The target was a nuclear transport factor 2 family protein from Aeromicrobium.

Target sequence: MLARGMRMTTCAMALAGALLLGGCGGDDGSDTPTTTTPTPTASAQDEAVAVLEAYWDERVRVETSGAYDTADFSRTLAPSETEPMLARYAQFEAGNFRRTGEPELRDYTATVDGTSAIATVCVNEDKWGAEADGEVVEPEAAGWYASSHRLEQTDGTWLIVGEADTPSGISC

Starting nanobody, numbered sequentially along the chain: EVKLVESGGGLVQPGGSLRLSCAASGSLSGFSYMGWYRQTPGKQRDLVADIYLRVLKNYGDSVKGRFTISRDNTKNTVYLQMNSLKPEDTAVYYCYGEAYDGKEYWGQGTQVTVSS

This is the structural model for those sequences.
Amino acid sequence: MLARGMRMTTCAMALAGALLLGGCGGDDGSDTPTTTTPTPTASAQDEAVAVLEAYWDERVRVETSGAYDTADFSRTLAPSETEPMLARYAQFEAGNFRRTGEPELRDYTATVDGTSAIATVCVNEDKWGAEADGEVVEPEAAGWYASSHRLEQTDGTWLIVGEADTPSGISC
Amino acid sequence: EVKLVESGGGLVQPGGSLRLSCAASGSLSGFSYMGWYRQTPGKQRDLVADIYLRVLKNYGDSVKGRFTISRDNTKNTVYLQMNSLKPEDTAVYYCYGEAYDGKEYWGQGTQVTVSS
Repeated sequence: MLARGMRMTTCAMALAGALLLGGCGGDDGSDTPTTTTPTPTASAQDEAVAVLEAYWDERVRVETSGAYDTADFSRTLAPSETEPMLARYAQFEAGNFRRTGEPELRDYTATVDGTSAIATVCVNEDKWGAEADGEVVEPEAAGWYASSHRLEQTDGTWLIVGEADTPSGISC
Repeated sequence: EVKLVESGGGLVQPGGSLRLSCAASGSLSGFSYMGWYRQTPGKQRDLVADIYLRVLKNYGDSVKGRFTISRDNTKNTVYLQMNSLKPEDTAVYYCYGEAYDGKEYWGQGTQVTVSS
């Protein structure tokens, strides 16, 4: 959704130094129906959705509060995506820019293919306005749109690695 | 379908001014970003200026203080005011827009020539 400069996805270097998100639960590769700890294991789809949801939640929190130095995308964005985001936030801070109100977010979904996924959320920014250096704008009515991102799993951890075309069959 | 059309290019002497216009055939309300890029032969397109959500403006380093971007929704037009033009500003200037859904639009370009 950000400007082209905000979305400068240079070569996606899949250098993953991130720790695995610890899956707690069953302890071994036993295939027997022995249940020692009935901890539900989230599906890969649920995990991909959770990452996209956390990404949007952090964006909304930071961009609405203007507290850009508190932004933390380490659990949602690959490093190649985090750097451009933080560079853009430095520009937002320098311009005294912030969003006002909040967006509407609904209908999170994901499709998973092995260690790759596309996650989608329906977004409406009509009530999520903006101001910079004392200039306030009311939102323009743009309506609902789909925001889709590609995720990759490395060592059990799903991270956003870029934007993606919205899969056919999703309508916002 | 939205279409972007540039105008206002031309030949100008060093130190002169030009104003580029980019008219959208639809409404500008569908764009979260609008901006200008330029390209010289053999080079990549470089950001000149953009405007995000009608309030946050960003400029390339070589044009800061000389160029101003503005947006007029009543005329469905984005402007680039170019002052203190230099020969190195000679390029084809492209209008760019990004819709809320991420779809990108480019104009056909307009030539700006600053001759010494």

All structures and outcomes below were computed, and none was measured.

## Round 1

Tyr52Trp, in the binder's CDR2, scored far below the starting design, which remained the parent. Tyr52 had rested against the target's Phe92 and Phe97, whereas the variant could not be placed reliably. The larger indole may have fitted poorly against this aromatic pair.

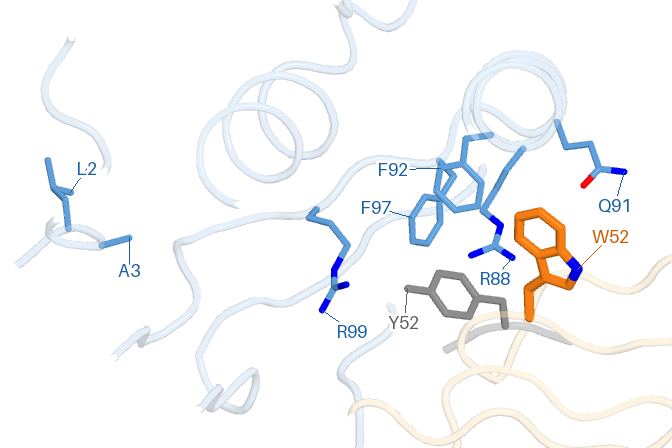
Tyr52Trp near target Arg88, Phe92 and Phe97, with the old side chain gray, the new one orange and target residues blue. These views use one predicted model apiece and draw its polar contacts as dashes; the text goes by what most predictions agree on, which may be fewer bonds.

## Round 2

Tyr33Trp, in CDR1, was predicted to be advantageous and was carried forward. The tyrosine had contacted target Ala3 and Arg88, hydrogen-bonding to the latter; tryptophan kept only the packing against Arg88. Elsewhere, binder Val55 gained contact with target Glu131, and binder Asp101 with target Tyr145. A broader ring may have suited the arginine and seated the other loops more closely.

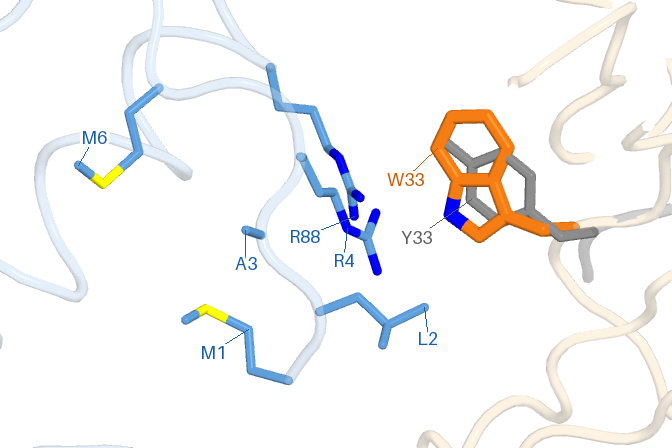
Tyr33Trp with target Ala3, Arg4 and Arg88.

## Round 3

Together, Val55Phe in CDR2 and Tyr100Lys and Gly102Arg in CDR3 scored far below the parent. Val55 had nestled among target Phe97, Glu131, Ala132, Glu135 and Val137, Tyr100 had lain against target Glu125, Ala142 and Tyr145, and Gly102 had grazed target Glu163. No dependable binding mode emerged. Crowding at 55 and loss of the ring at 100 were both plausible causes.

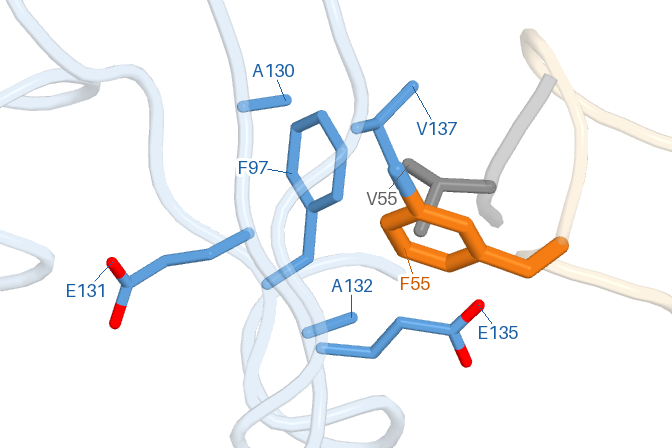
Val55Phe with target Phe97, Ala132, Glu135 and Val137.

## Round 4

Tyr100Ile alone was predicted to be severely damaging. The tyrosine's contacts with target Glu125, Ala142 and Tyr145 gave way to an uncertain placement of the whole binder. A shorter, branched, nonpolar side chain probably could not span this partly acidic patch.

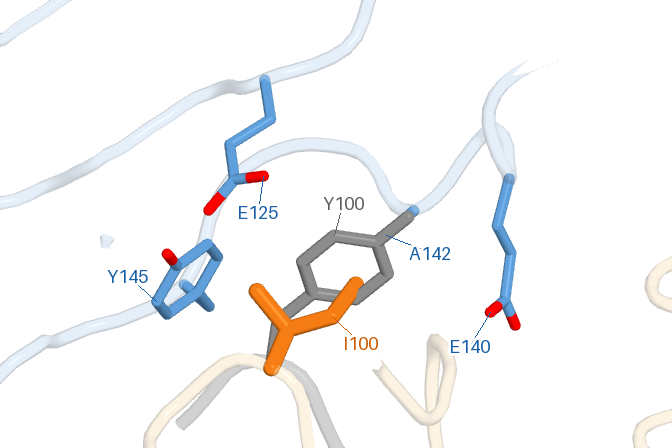
Tyr100Ile with target Glu125, Ala142 and Tyr145.

## Round 5

The combination of Leu53Ser, Tyr96Lys and Tyr100Pro scored far below the parent. Leu53, in CDR2, had contacted target Phe97, Arg99 and Ala130, while Tyr96, in CDR3, had only brushed target Arg4. The variant had no trustworthy docking. Serine offered less nonpolar surface, and proline removed the aromatic ring while constraining the loop, so either could have contributed.

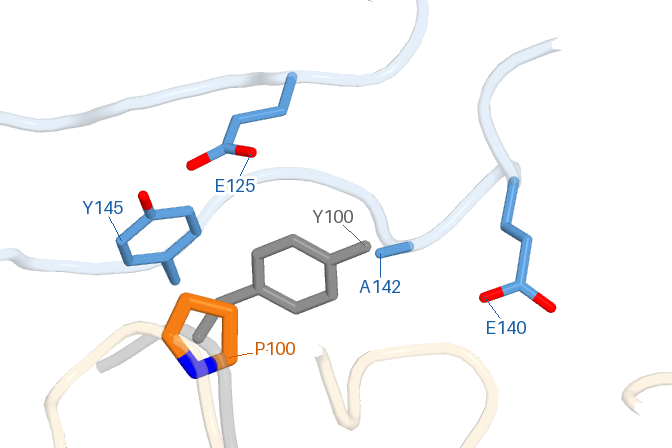
Tyr100Pro, overlaid on the parent's pose, with target Glu125, Ala142 and Tyr145.

## Round 6

Ser29Arg, in CDR1, with Tyr52Asn was predicted to be highly damaging. Ser29 had lain at the edge of target Glu140 and Ala142, and the variant's position was unresolved. Asparagine could hardly replace an aromatic ring against target Phe92 and Phe97, although the bulky arginine may also have interfered.

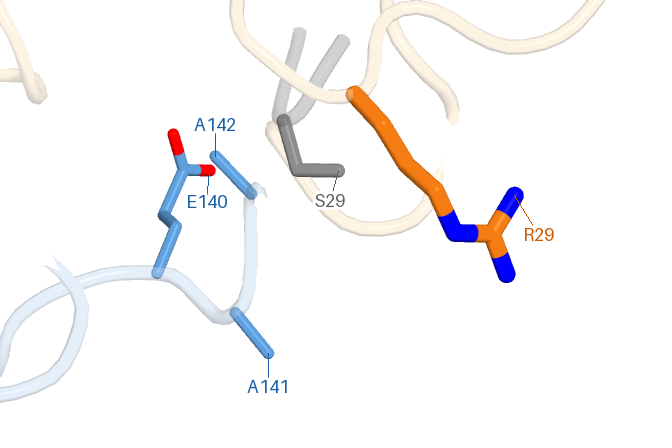
Ser29Arg, overlaid on the parent's pose, with target Glu140, Ala141 and Ala142.

## Round 7

Tyr52Arg, Glu98Ala and Tyr100Arg jointly scored below the parent. The binder adopted a different pose, in which Arg52 formed a salt bridge with target Glu140 instead of contacting the two phenylalanines. Arg100 paired with target Asp126 and Glu138 and touched Pro139 and Ala142. In CDR3, Glu98 had skimmed target Arg4, and alanine made no lasting contact. The new charge pairs apparently did not compensate for the lost aromatic packing.

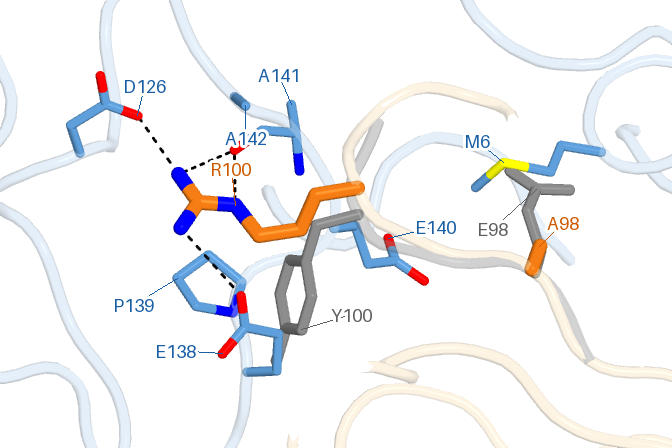
Tyr100Arg and Glu98Ala, with the parent overlaid on the new pose, near target Asp126, Glu138 and Pro139.

## Round 8

Met34Leu, in CDR1, with Tyr100Arg scored above the parent, and both mutations were retained. Neither residue at 34 engaged the target consistently. Arg100 preserved the packing against target Ala142 and Tyr145 and added salt bridges to Glu125 and Glu140, despite lying near the target's positive Arg99. Binder Leu53 lost contact with target Phe97. Arginine's length and charge offered a likely explanation, but an indirect contribution from Leu34 could not be excluded.

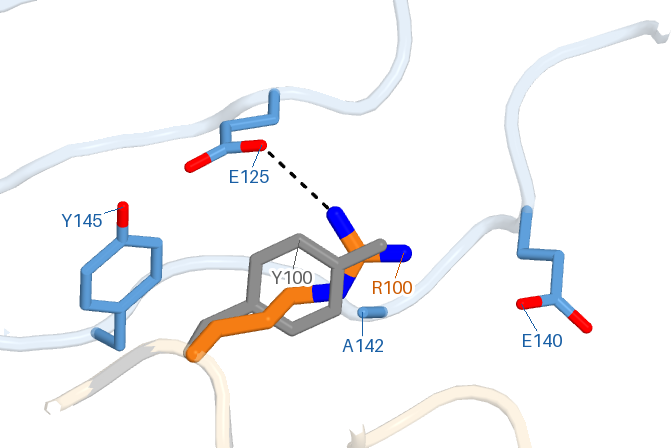
Tyr100Arg with target Glu125, Glu140, Ala142 and Tyr145.

## Round 9

Arg54Ala, in CDR2, was predicted to be tolerated, scoring about level with the parent, and was not adopted here. Arginine had contacted target Val137, hydrogen-bonded to the Glu138 backbone and formed a salt bridge with Glu140; alanine scarcely reached Val137 and Glu140. As the pose shifted, binder Ser29 gained a hydrogen bond to the target's Ala141 backbone and Leu53 regained target Phe97, possibly offsetting the losses.

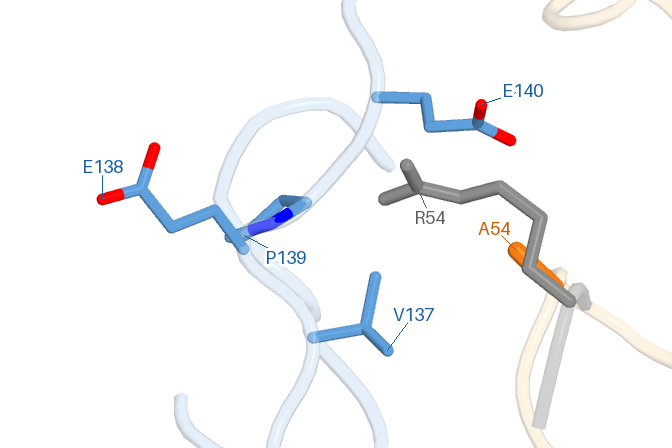
Arg54Ala with target Val137, Glu138 and Glu140.

## Round 10

Asp50Asn, in CDR2, scored about the same as the parent, which was kept. The pose moved, but neither side chain made persistent contact with the target, suggesting that the charge here mattered little.

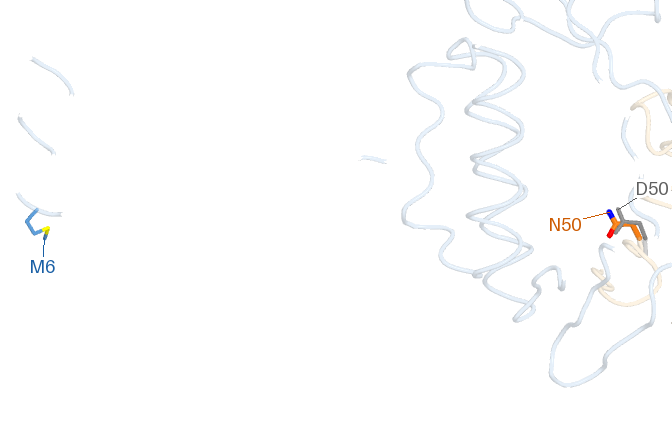
Asp50Asn with target Met6.

## Round 11

Ser29Ala, Arg54Ala and Glu98Lys were together predicted to be advantageous, and this variant became the parent. Ala29 stayed against target Glu140, Ala54 again gave up the arginine's polar bonds, and Leu53 recovered target Phe97. Glu98 had faced a like charge in target Glu163; lysine formed a salt bridge with it, though close to target Arg88. Binder Arg100 lost its bridge to Glu140. Turning repulsion into attraction at 98 was a plausible benefit, but that mutation was not tested alone.

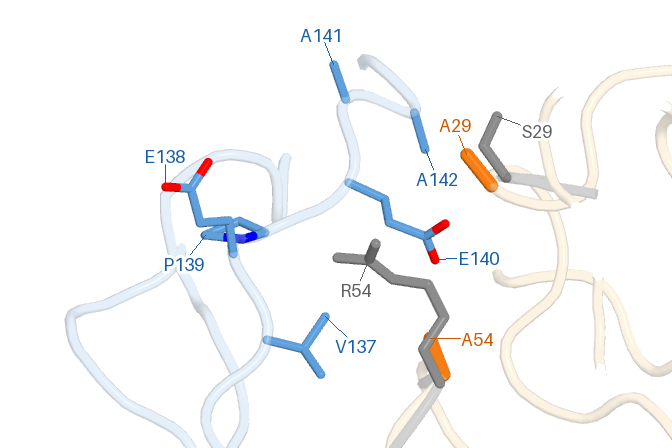
Arg54Ala and Ser29Ala with target Val137, Glu140 and Ala142.

## Round 12

Tyr52Ile with Arg100Lys scored far below the parent. In a shifted pose, Ile52 only grazed target Arg88 and Phe92, and binder Trp33 lost a contact it had acquired with Phe92. Lys100 still touched target Tyr145 but lacked the Ala142 contact and the Glu125 salt bridge. Positive charge alone thus did not reproduce arginine's contacts, although the two mutations' effects could not be separated.

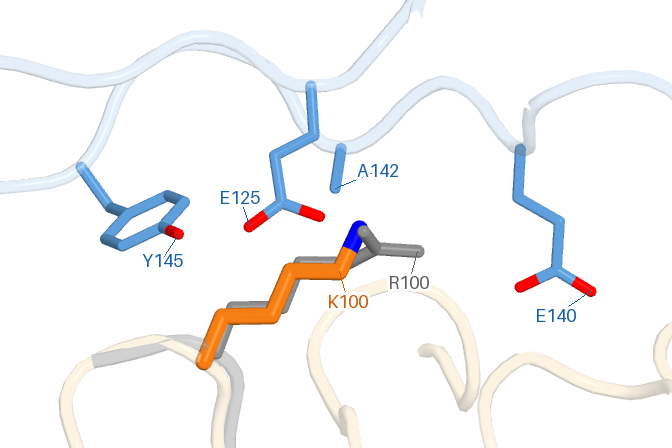
Arg100Lys with target Glu125, Ala142 and Tyr145.

## Round 13

A variant carrying Ala29Thr, Arg100Thr and Asp101Ile was predicted to be severely damaging. It could not be docked with any certainty. Ala29 had contacted target Glu140, and Asp101, in CDR3, had lightly touched target Tyr145 and Ala146. Threonine at 100 lacked the reach and charge to bridge to target Glu125, making it a likely, though unproven, cause.

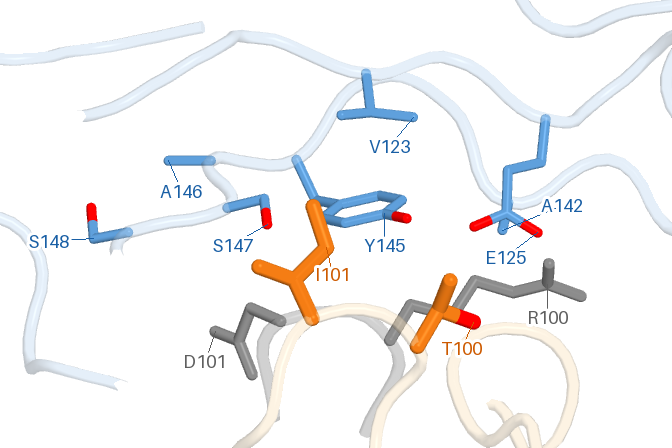
Arg100Thr and Asp101Ile, overlaid on the parent's pose, with target Glu125, Tyr145 and Ala146.

## Round 14

Tyr52Phe scored below the parent. Phenylalanine retained the packing against target Phe92 and Phe97, so the contacts did not explain the decline. The hydroxyl apparently contributed, although no hydrogen-bond partner was identified on the target.

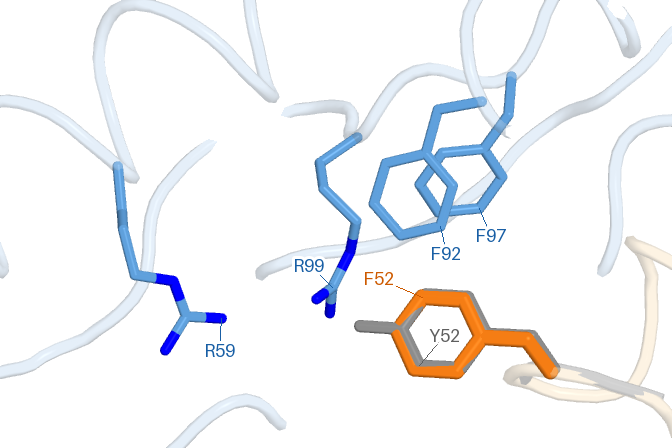
Tyr52Phe with target Arg59, Phe92, Phe97 and Arg99.

## Round 15

Restoring three starting residues through Ala29Ser, Lys98Glu and Arg100Tyr was predicted to be damaging. The pose shifted, with Ser29 still against target Glu140 and Tyr100 against target Glu125, Ala142 and Tyr145. Glu98 had no stable partner. The salt bridges to target Glu163 and Glu125 both disappeared, consistent with a preference for positive charge in this part of CDR3.

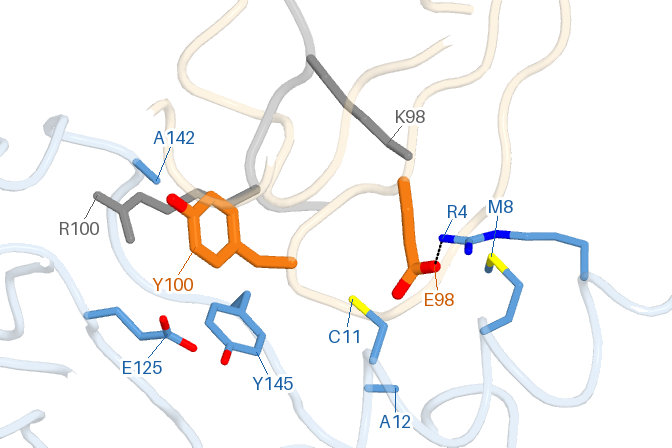
Arg100Tyr and Lys98Glu with target Arg4, Glu125, Ala142 and Tyr145.

## Round 16

On its own, Arg100Gly scored far below the parent. Glycine lost the salt bridge to target Glu125 and the contact with Ala142, and hardly reached Tyr145. Binder Trp33 and Val55 also lost target Phe92 and Glu131, respectively, suggesting that the side chain at 100 helped to seat the other loops.

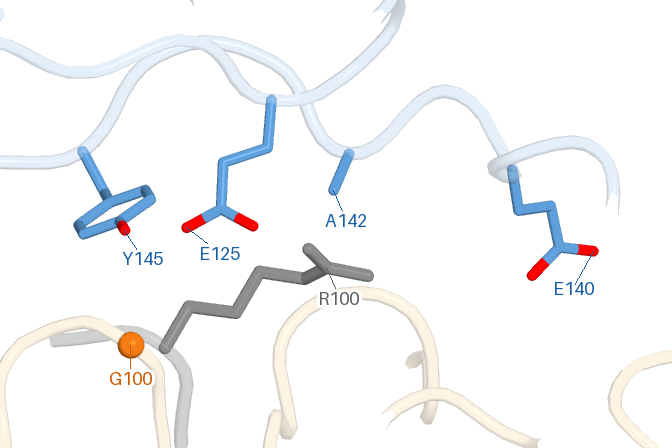
Arg100Gly with target Glu125, Ala142 and Tyr145.

## Round 17

Ala29Ser, Leu56Asp and Asp101Asn were collectively predicted to be highly damaging. Contacts at 29 and 101 were unchanged. Leu56, in CDR2, had covered target Phe92, Gly95 and Phe97, whereas aspartate reached only Phe97. Binder Leu53 and Val55 also lost target Ala130 and Glu131, respectively. Placing a charge on this hydrophobic surface was the most likely cause, though it was not isolated.

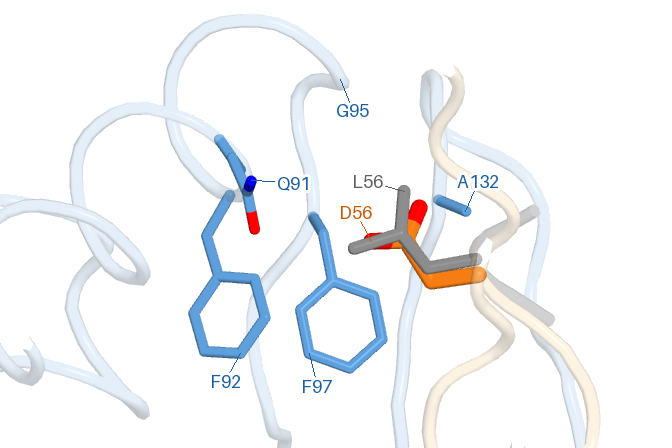
Leu56Asp with target Phe92, Gly95 and Phe97.

## Overall design and target preferences

The best design came from round 11 and carried Ser29Ala, Tyr33Trp, Met34Leu, Arg54Ala, Glu98Lys and Tyr100Arg. It scored far above the starting nanobody, and its interface was predicted with confidence.

Final sequence: EVKLVESGGGLVQPGGSLRLSCAASGSLAGFSWLGWYRQTPGKQRDLVADIYLAVLKNYGDSVKGRFTISRDNTKNTVYLQMNSLKPEDTAVYYCYGKARDGKEYWGQGTQVTVSS

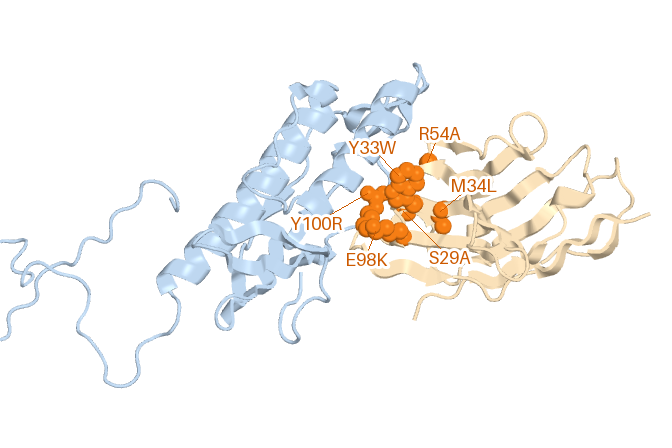
The final complex, with the target pale blue, the binder pale orange and side chains that differ from the start as orange spheres.

The predictions favored aromatic and aliphatic side chains over the target's Phe92 and Phe97. Binder Trp33 contacted Phe92, Tyr52 and Leu56 contacted both rings, and Leu53 and Val55 extended the packing from Phe97 toward the target strands bearing Ala130 and Val137. Position 52 was particularly selective, with tyrosine outscoring even phenylalanine and tryptophan.

The target's acidic residues favored complementary charges: binder Arg100 paired with Glu125 while lying against Ala142 and Tyr145, and Lys98 paired with Glu163. Target Glu140 was held by the binder's framework Arg71 and Asn73, neither of which was varied, with the small Ala29 alongside. Arg54 and the charge at 50 appeared dispensable.

The predictions argued most clearly against replacing Tyr52 or putting a short side chain at 100. Less certainly, because these mutations came in combinations, they also disfavored lysine at 100, a bulky residue at 55, and polar or charged residues at 53 and 56.